The target is a bacterial PilZ domain-containing protein with the sequence: MKTGDTGVEKRKYVRLDRSVMISYKKAGSSEGYDMTNTKDISKGGTFFFSNVSYPVGTELELLVNFPFRIGKERAKIICKVVNVIKKDKFYGIGVEFIKMDKTVLSELHLFIDNLKKKLGLE

The starting design is a helical minibinder of 87 residues: SGAEALARFFEENAAFLKEILAESTPEGVADEIYSEIYEAVEAGDPRRAVRVVRRKRRRGLLTRRQMDALLITLLSIVPEVADEVSQ

The predicted pose of the binder on its target:
Amino acid sequence: MKTGDTGVEKRKYVRLDRSVMISYKKAGSSEGYDMTNTKDISKGGTFFFSNVSYPVGTELELLVNFPFRIGKERAKIICKVVNVIKKDKFYGIGVEFIKMDKTVLSELHLFIDNLKKKLGLE
Amino acid sequence: SGAEALARFFEENAAFLKEILAESTPEGVADEIYSEIYEAVEAGDPRRAVRVVRRKRRRGLLTRRQMDALLITLLSIVPEVADEVSQ
């Protein structure tokens, strides 16, 4: 769309097309994590592919591997599934972030802000 | 391009990817598997990367979970490999 008046778009945050490695599982589960990467990411959520479909409303625990955290514990974010799309043999899972520590929140915002600068989207 | 994004992803996550591969595979073998996949990625040939992953699975060098994670990664960054992933 050449001019961006899309009355349907109600997102608070810009989504950036950036692959970030994540691990995820159903919140509260004793199961091990699966690995994937984001298709896009924002200050408020992310979209990624999975071989498992999760119903809308499911809470997931994400461990996010920000590039600048090598050698540190992975950033933990609790999120909720808000969209599911079937894609070939896999599912596209959209999630909204709902809980994280203040440190993780600051790191996420810094990551997104730096990426916006690199892409010229200030 | 998706090939460039894939190369960057592998470079940025090399240590984590090698660690994941080493969980079920001897460390020396895990490094070799990473290198073969990365060589295809660096060459801009993500379809070859898919074939390497599937060959390593057929030879029992990757678990089903490791293979699925790698294939999902390749597909999500380079959608054009969907037919290769499907066989």

The site on the target spans strand residues V20, M21, D34 to N37, F49, S50 and F90, bordered by loops that include R18, S19, N51, N65, R74, D88 and K89. All structures and binding outcomes here are predicted by computation, and none is measured. Each step tests a substitution in the incumbent, the best binder so far.

## Step 1: S86N

The S86N variant is predicted to engage the target more strongly than the starting design, which has no reliable docked position. N86, in helix 5, only grazes target D88 and K89, too little contact to explain the gain. S86N is carried forward.

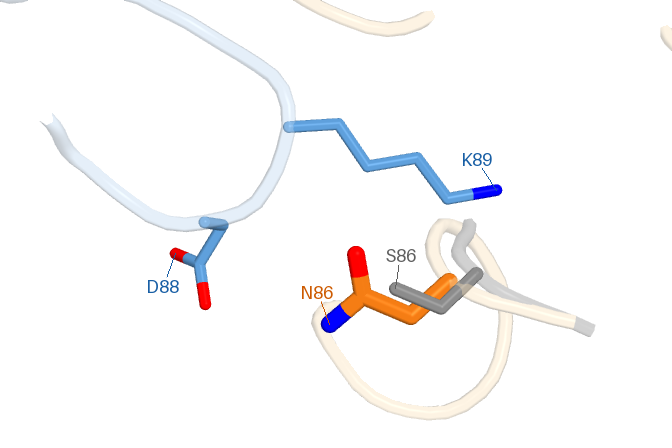
S86N near target D88 and K89, with the old side chain in gray, the new one in orange and target residues in blue. Only one of the repeated predictions is pictured each time, with dashes for its possible hydrogen bonds; the text follows the consensus of the predictions, so the two can differ.

## Step 2: F16Y

If the binder undergoes F16Y, its complex is expected to form far more readily. Both rings at this helix 1 position lie against target M21 and R74. The added hydroxyl may suit the partly polar surroundings, although it makes no identified hydrogen bond. Other contacts shift too, with binder N13 gaining a hydrogen bond to target N65. F16Y is kept.

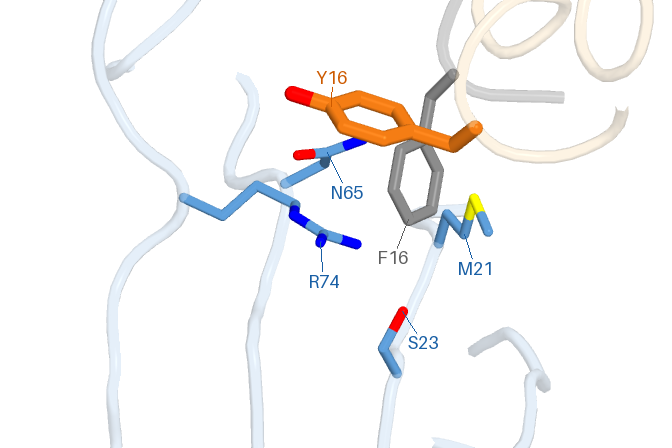
F16Y with target M21, S23, N65 and R74.

## Step 3: Y16W

The predicted affinity of the Y16W variant comes out far behind the incumbent's. Tryptophan still meets target M21 and R74 and also touches target N65, so lost contact is not the evident cause. Its larger ring system, lacking the hydroxyl, may fit this spot poorly. Y16 stays.

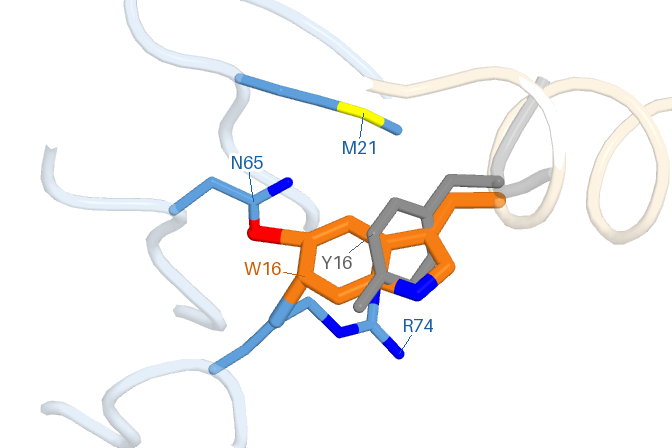
Y16W with target M21, N65 and R74.

## Step 4: I20Y

The I20Y variant binds far more strongly than the incumbent in the model. In helix 1, isoleucine rests on target M35 alone, whereas tyrosine also covers target D34 and hydrogen-bonds to it. A ring with a polar tip plausibly suits this pairing of methionine and aspartate. Binder L17 also gains packing on target M21, and binder E19 a salt bridge to target R74. I20Y joins the incumbent.

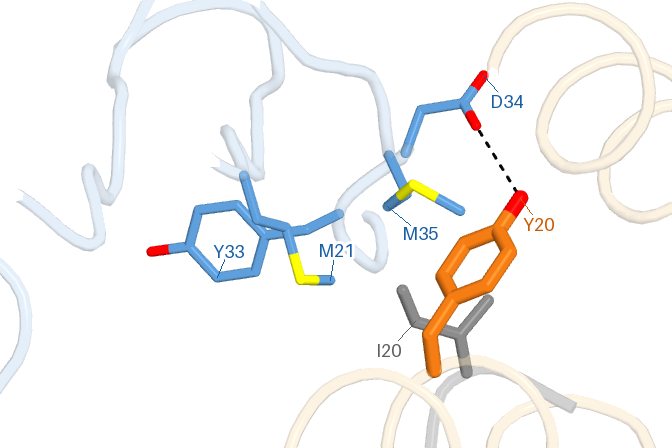
I20Y with target M21, Y33, D34 and M35.

## Step 5: I72Y

With I72Y, the complex is predicted to form about as readily. Isoleucine in helix 4 sits against target F49, S50 and F90, and tyrosine keeps only the aromatic partners. Binder D68 loses its hold on target N51 and F90 while binder E23 gains contacts, so the changes may offset each other. I72 is retained.

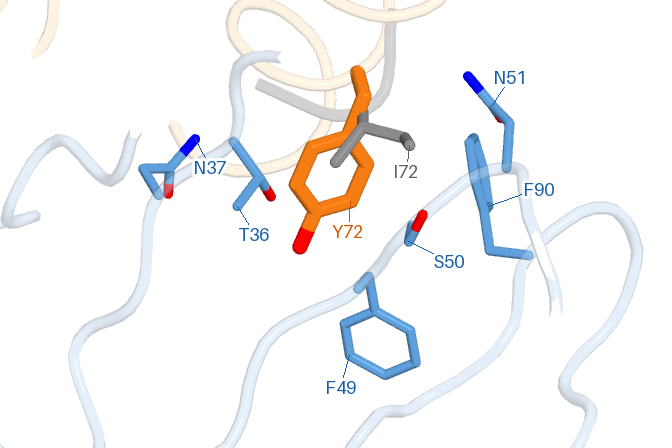
I72Y with target T36, N37, F49, S50, N51 and F90.

## Step 6: F9I

For F9I, computed affinity falls far behind. Phenylalanine in helix 1 packs against target S19, M21 and N37, which the shorter, branched isoleucine scarcely reaches. Binder Y16, E19 and S76 also lose contacts, suggesting that the ring helps seat the wider interface. F9 stays.

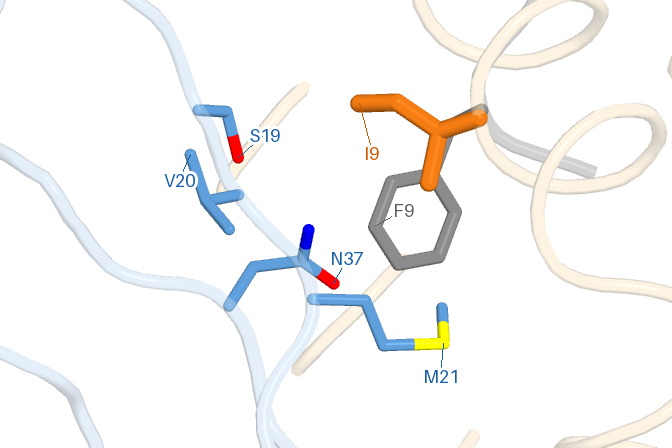
F9I with target S19, V20, M21 and N37.

## Step 7: E23R

The E23R variant is predicted to engage the target about as strongly as the incumbent. Glutamate in helix 1 only brushes target G32 and Y33, while arginine lies against both and hydrogen-bonds to the Y33 backbone. Loss of the salt bridge from binder E19 to target R74 accompanies this gain. E23R is not adopted.

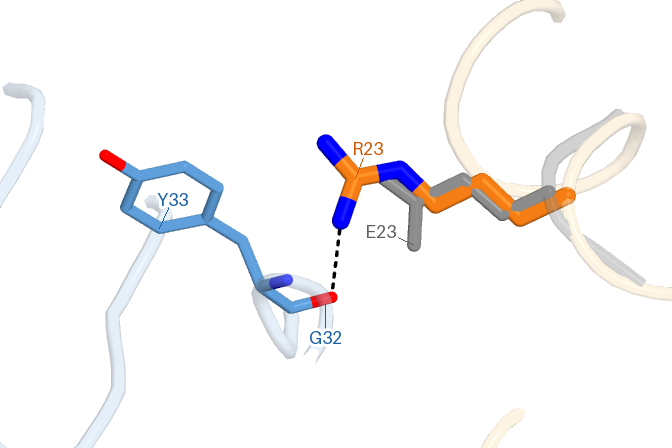
E23R with target G32 and Y33.

## Step 8: R54H

If the binder undergoes R54H, its complex should form about as readily, according to the model. Arginine in helix 3 places a positive charge near target K89, and histidine makes no lasting contact. Any repulsion between the like charges therefore appears minor. R54 remains.

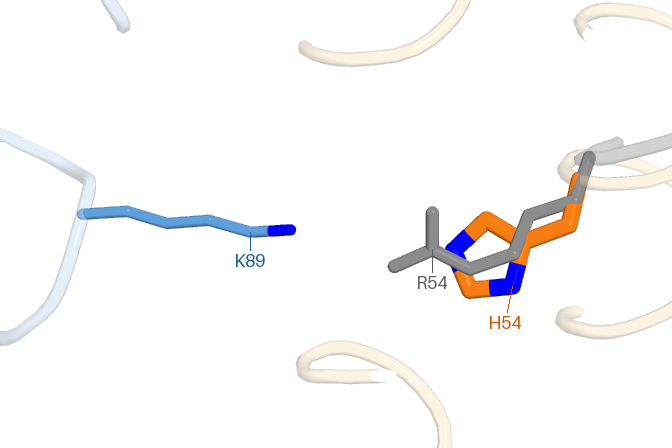
R54H with target K89.

## Step 9: L71I

The modelled affinity of the L71I variant comes out roughly even. Both isomers merely skim target F90 from helix 4, so moving the branch point probably matters little. The incumbent is unchanged.

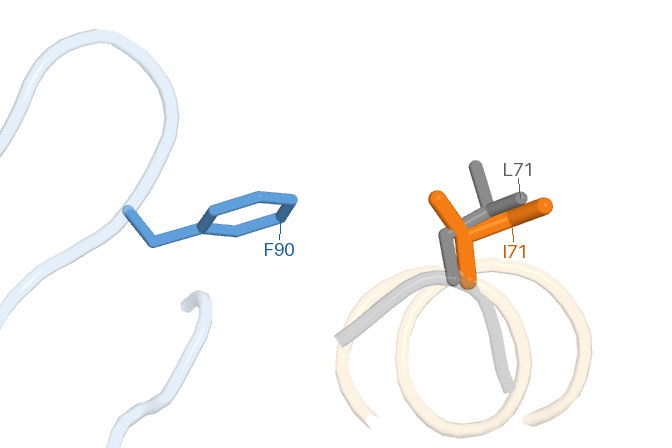
L71I with target F90.

## Step 10: E19A

The E19A variant is expected to bind about as strongly as the incumbent. Alanine removes the salt bridge from helix 1 to target R74 and offers no stable contact in its place. The pair seems dispensable, as salt bridges exposed to water often are. E19 is retained.

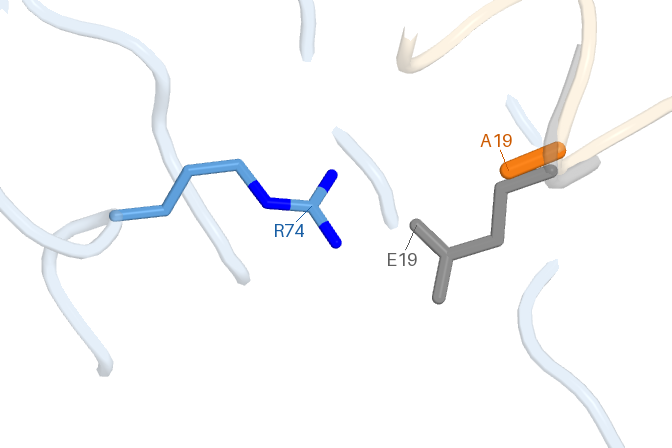
E19A with target R74.

## Step 11: N13V

With N13V, the complex is predicted to form far less readily. Both residues contact target M21 from helix 1, but valine cannot supply asparagine's hydrogen bond to target N65. Binder L17 also leaves target M21, and new helix 5 contacts do not compensate. The amide likely helps position helix 1, and N13 stays.

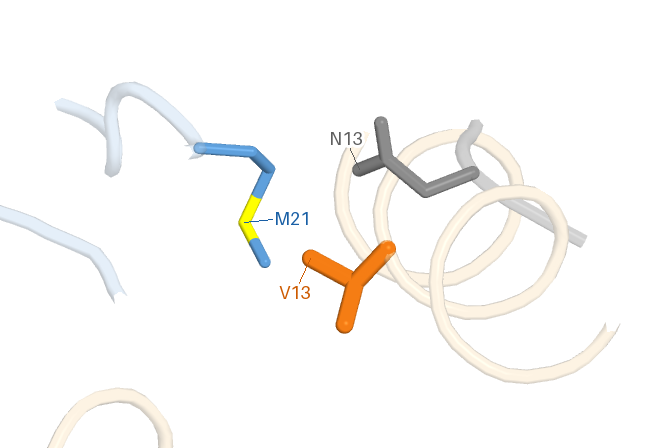
N13V with target M21, the old binder overlaid on the new pose.

## Step 12: V85W

Set against the incumbent, V85W comes out far behind in predicted affinity. Valine in helix 5 has a backbone hydrogen bond with target K89. Tryptophan trades it for packing on target K89 and F90, while binder D68 loses contact with F90. The bulky ring may disturb the fit around these residues. V85 remains.

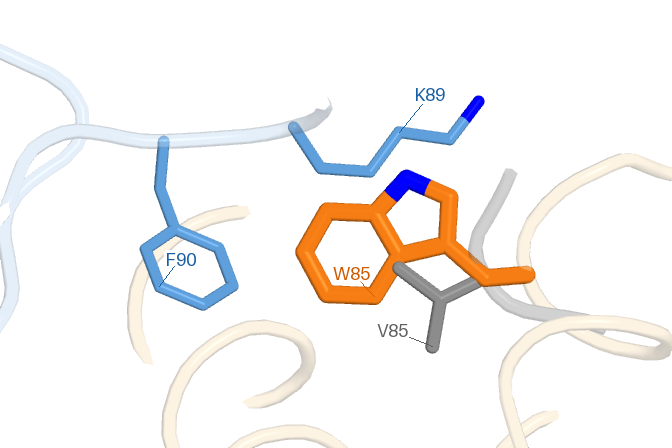
V85W with target K89 and F90.

## Step 13: L17I

The L17I variant is modelled to engage the target about as strongly as the incumbent. Leucine in helix 1 spans target M21 and M35, whereas isoleucine reaches only M21. Contact with M35 from this position appears optional. L17 is kept.

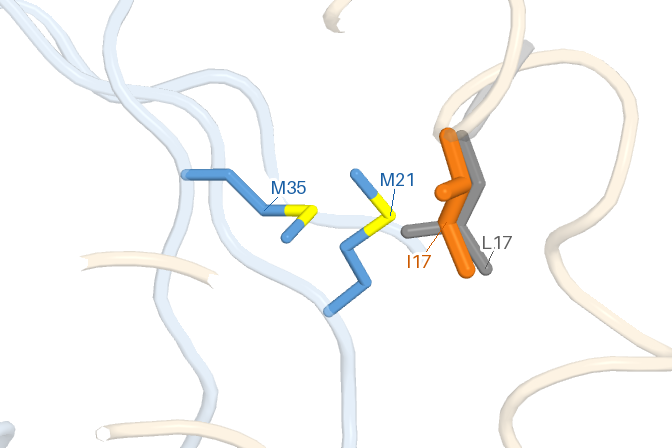
L17I with target M21 and M35.

## Step 14: R65A

If the binder undergoes R65A, the complex is expected to form about as readily. Arginine in helix 4 lies along target D34 and forms a salt bridge with it, while alanine hardly reaches target D34 or N51. This charge pair also seems to contribute little. R65 stays.

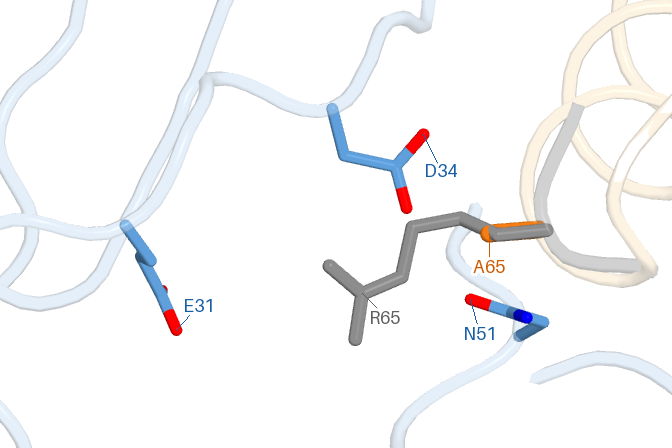
R65A with target E31, D34 and N51.

## Step 15: L75V

The computed affinity of the L75V variant is about level with the incumbent's. Shortening this helix 4 side chain ends its packing on target F90. Binder V85 picks up contact with that ring and binder N86 with target D88, which may compensate. L75 remains.

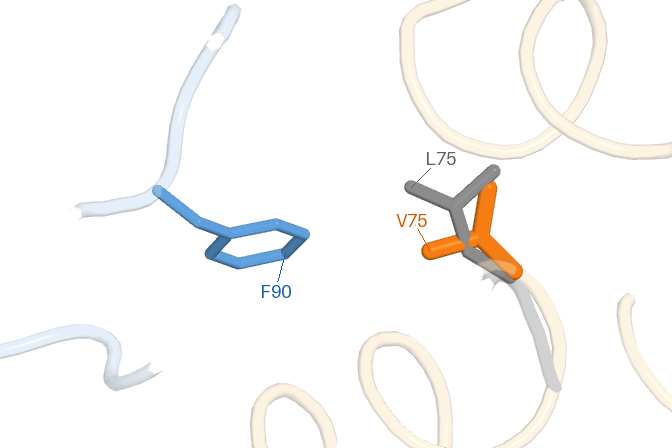
L75V with target F90.

## Step 16: L17F

The L17F variant is predicted to bind about as strongly as the incumbent. Like leucine, phenylalanine covers target M21 and M35. Together with L17I, this suggests that the flexible methionines accept several hydrophobic shapes. L17F is not carried forward.

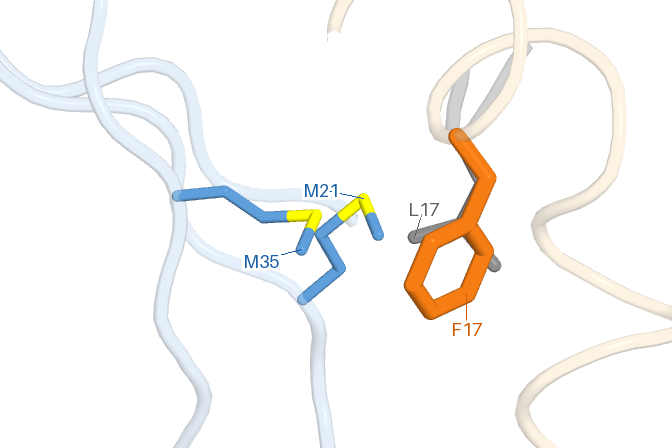
L17F with target M21 and M35.

## Step 17: E23L

With E23L, the modelled complex forms about as readily. Leucine settles against target G32, which glutamate only grazes. As with arginine, closer contact with this loop brings no clear benefit, so E23 stays.

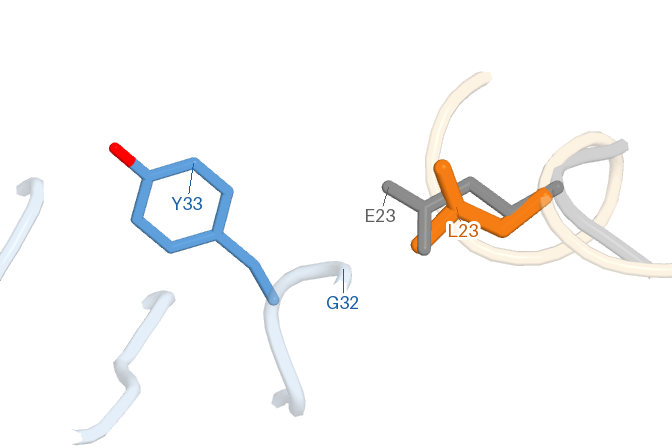
E23L with target G32 and Y33.

## Step 18: E12R

The predicted affinity of the E12R variant comes out about even. In helix 1, a salt bridge to target R18 gives way to packing between like-charged arginines. Binder R8 no longer sits close to target R18, which may soften the cost. E12 is retained.

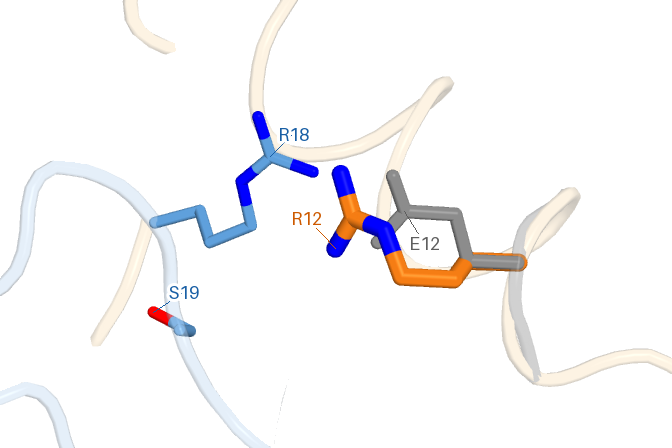
E12R with target R18 and S19.

## The best design

The best design carries F16Y/I20Y/S86N. It has a confidently modelled interface and is predicted to bind far better than the starting design.

Its sequence is: SGAEALARFFEENAAYLKEYLAESTPEGVADEIYSEIYEAVEAGDPRRAVRVVRRKRRRGLLTRRQMDALLITLLSIVPEVADEVNQ

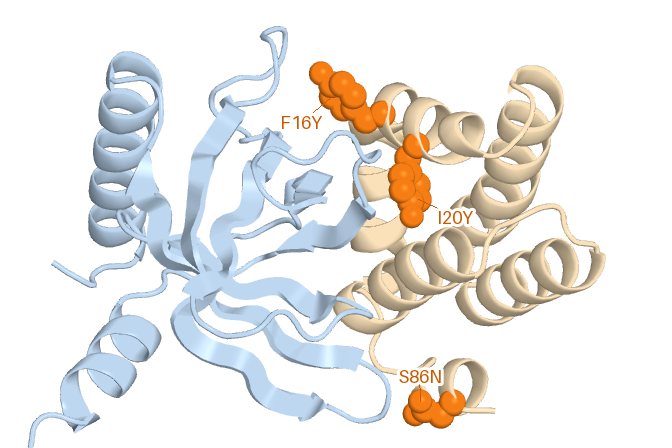
The whole final complex, with the target in pale blue, the binder in pale orange and side chains that differ from the start as orange spheres.

## What the target wants

The predictions favor a helix 1 face built around target M21 and M35. On the binder, this means a phenylalanine ring at position 9, an asparagine at 13 to hydrogen-bond with target N65, and tyrosines at 16 and 20, the latter bonding to target D34. Position 17 accepts leucine, isoleucine or phenylalanine.

Helix 4 adds hydrophobic contact with target F49 and F90 through I72 and L75, each tolerant of the replacement tried. Its D68 and S76 hydrogen-bond to target N51 and N37, though neither is tested directly. In helix 5, the predictions favor compact valine at 85, with its backbone bond to target K89, and asparagine at 86 for reasons that remain unclear.

The substitutions to avoid, on these predictions, are tryptophan at 16 or 85, isoleucine at 9 and valine at 13. Individual charge changes at binder positions 12, 19, 23, 54 and 65 make little difference, so fit and well-placed hydrogen bonds appear to matter more than salt bridges.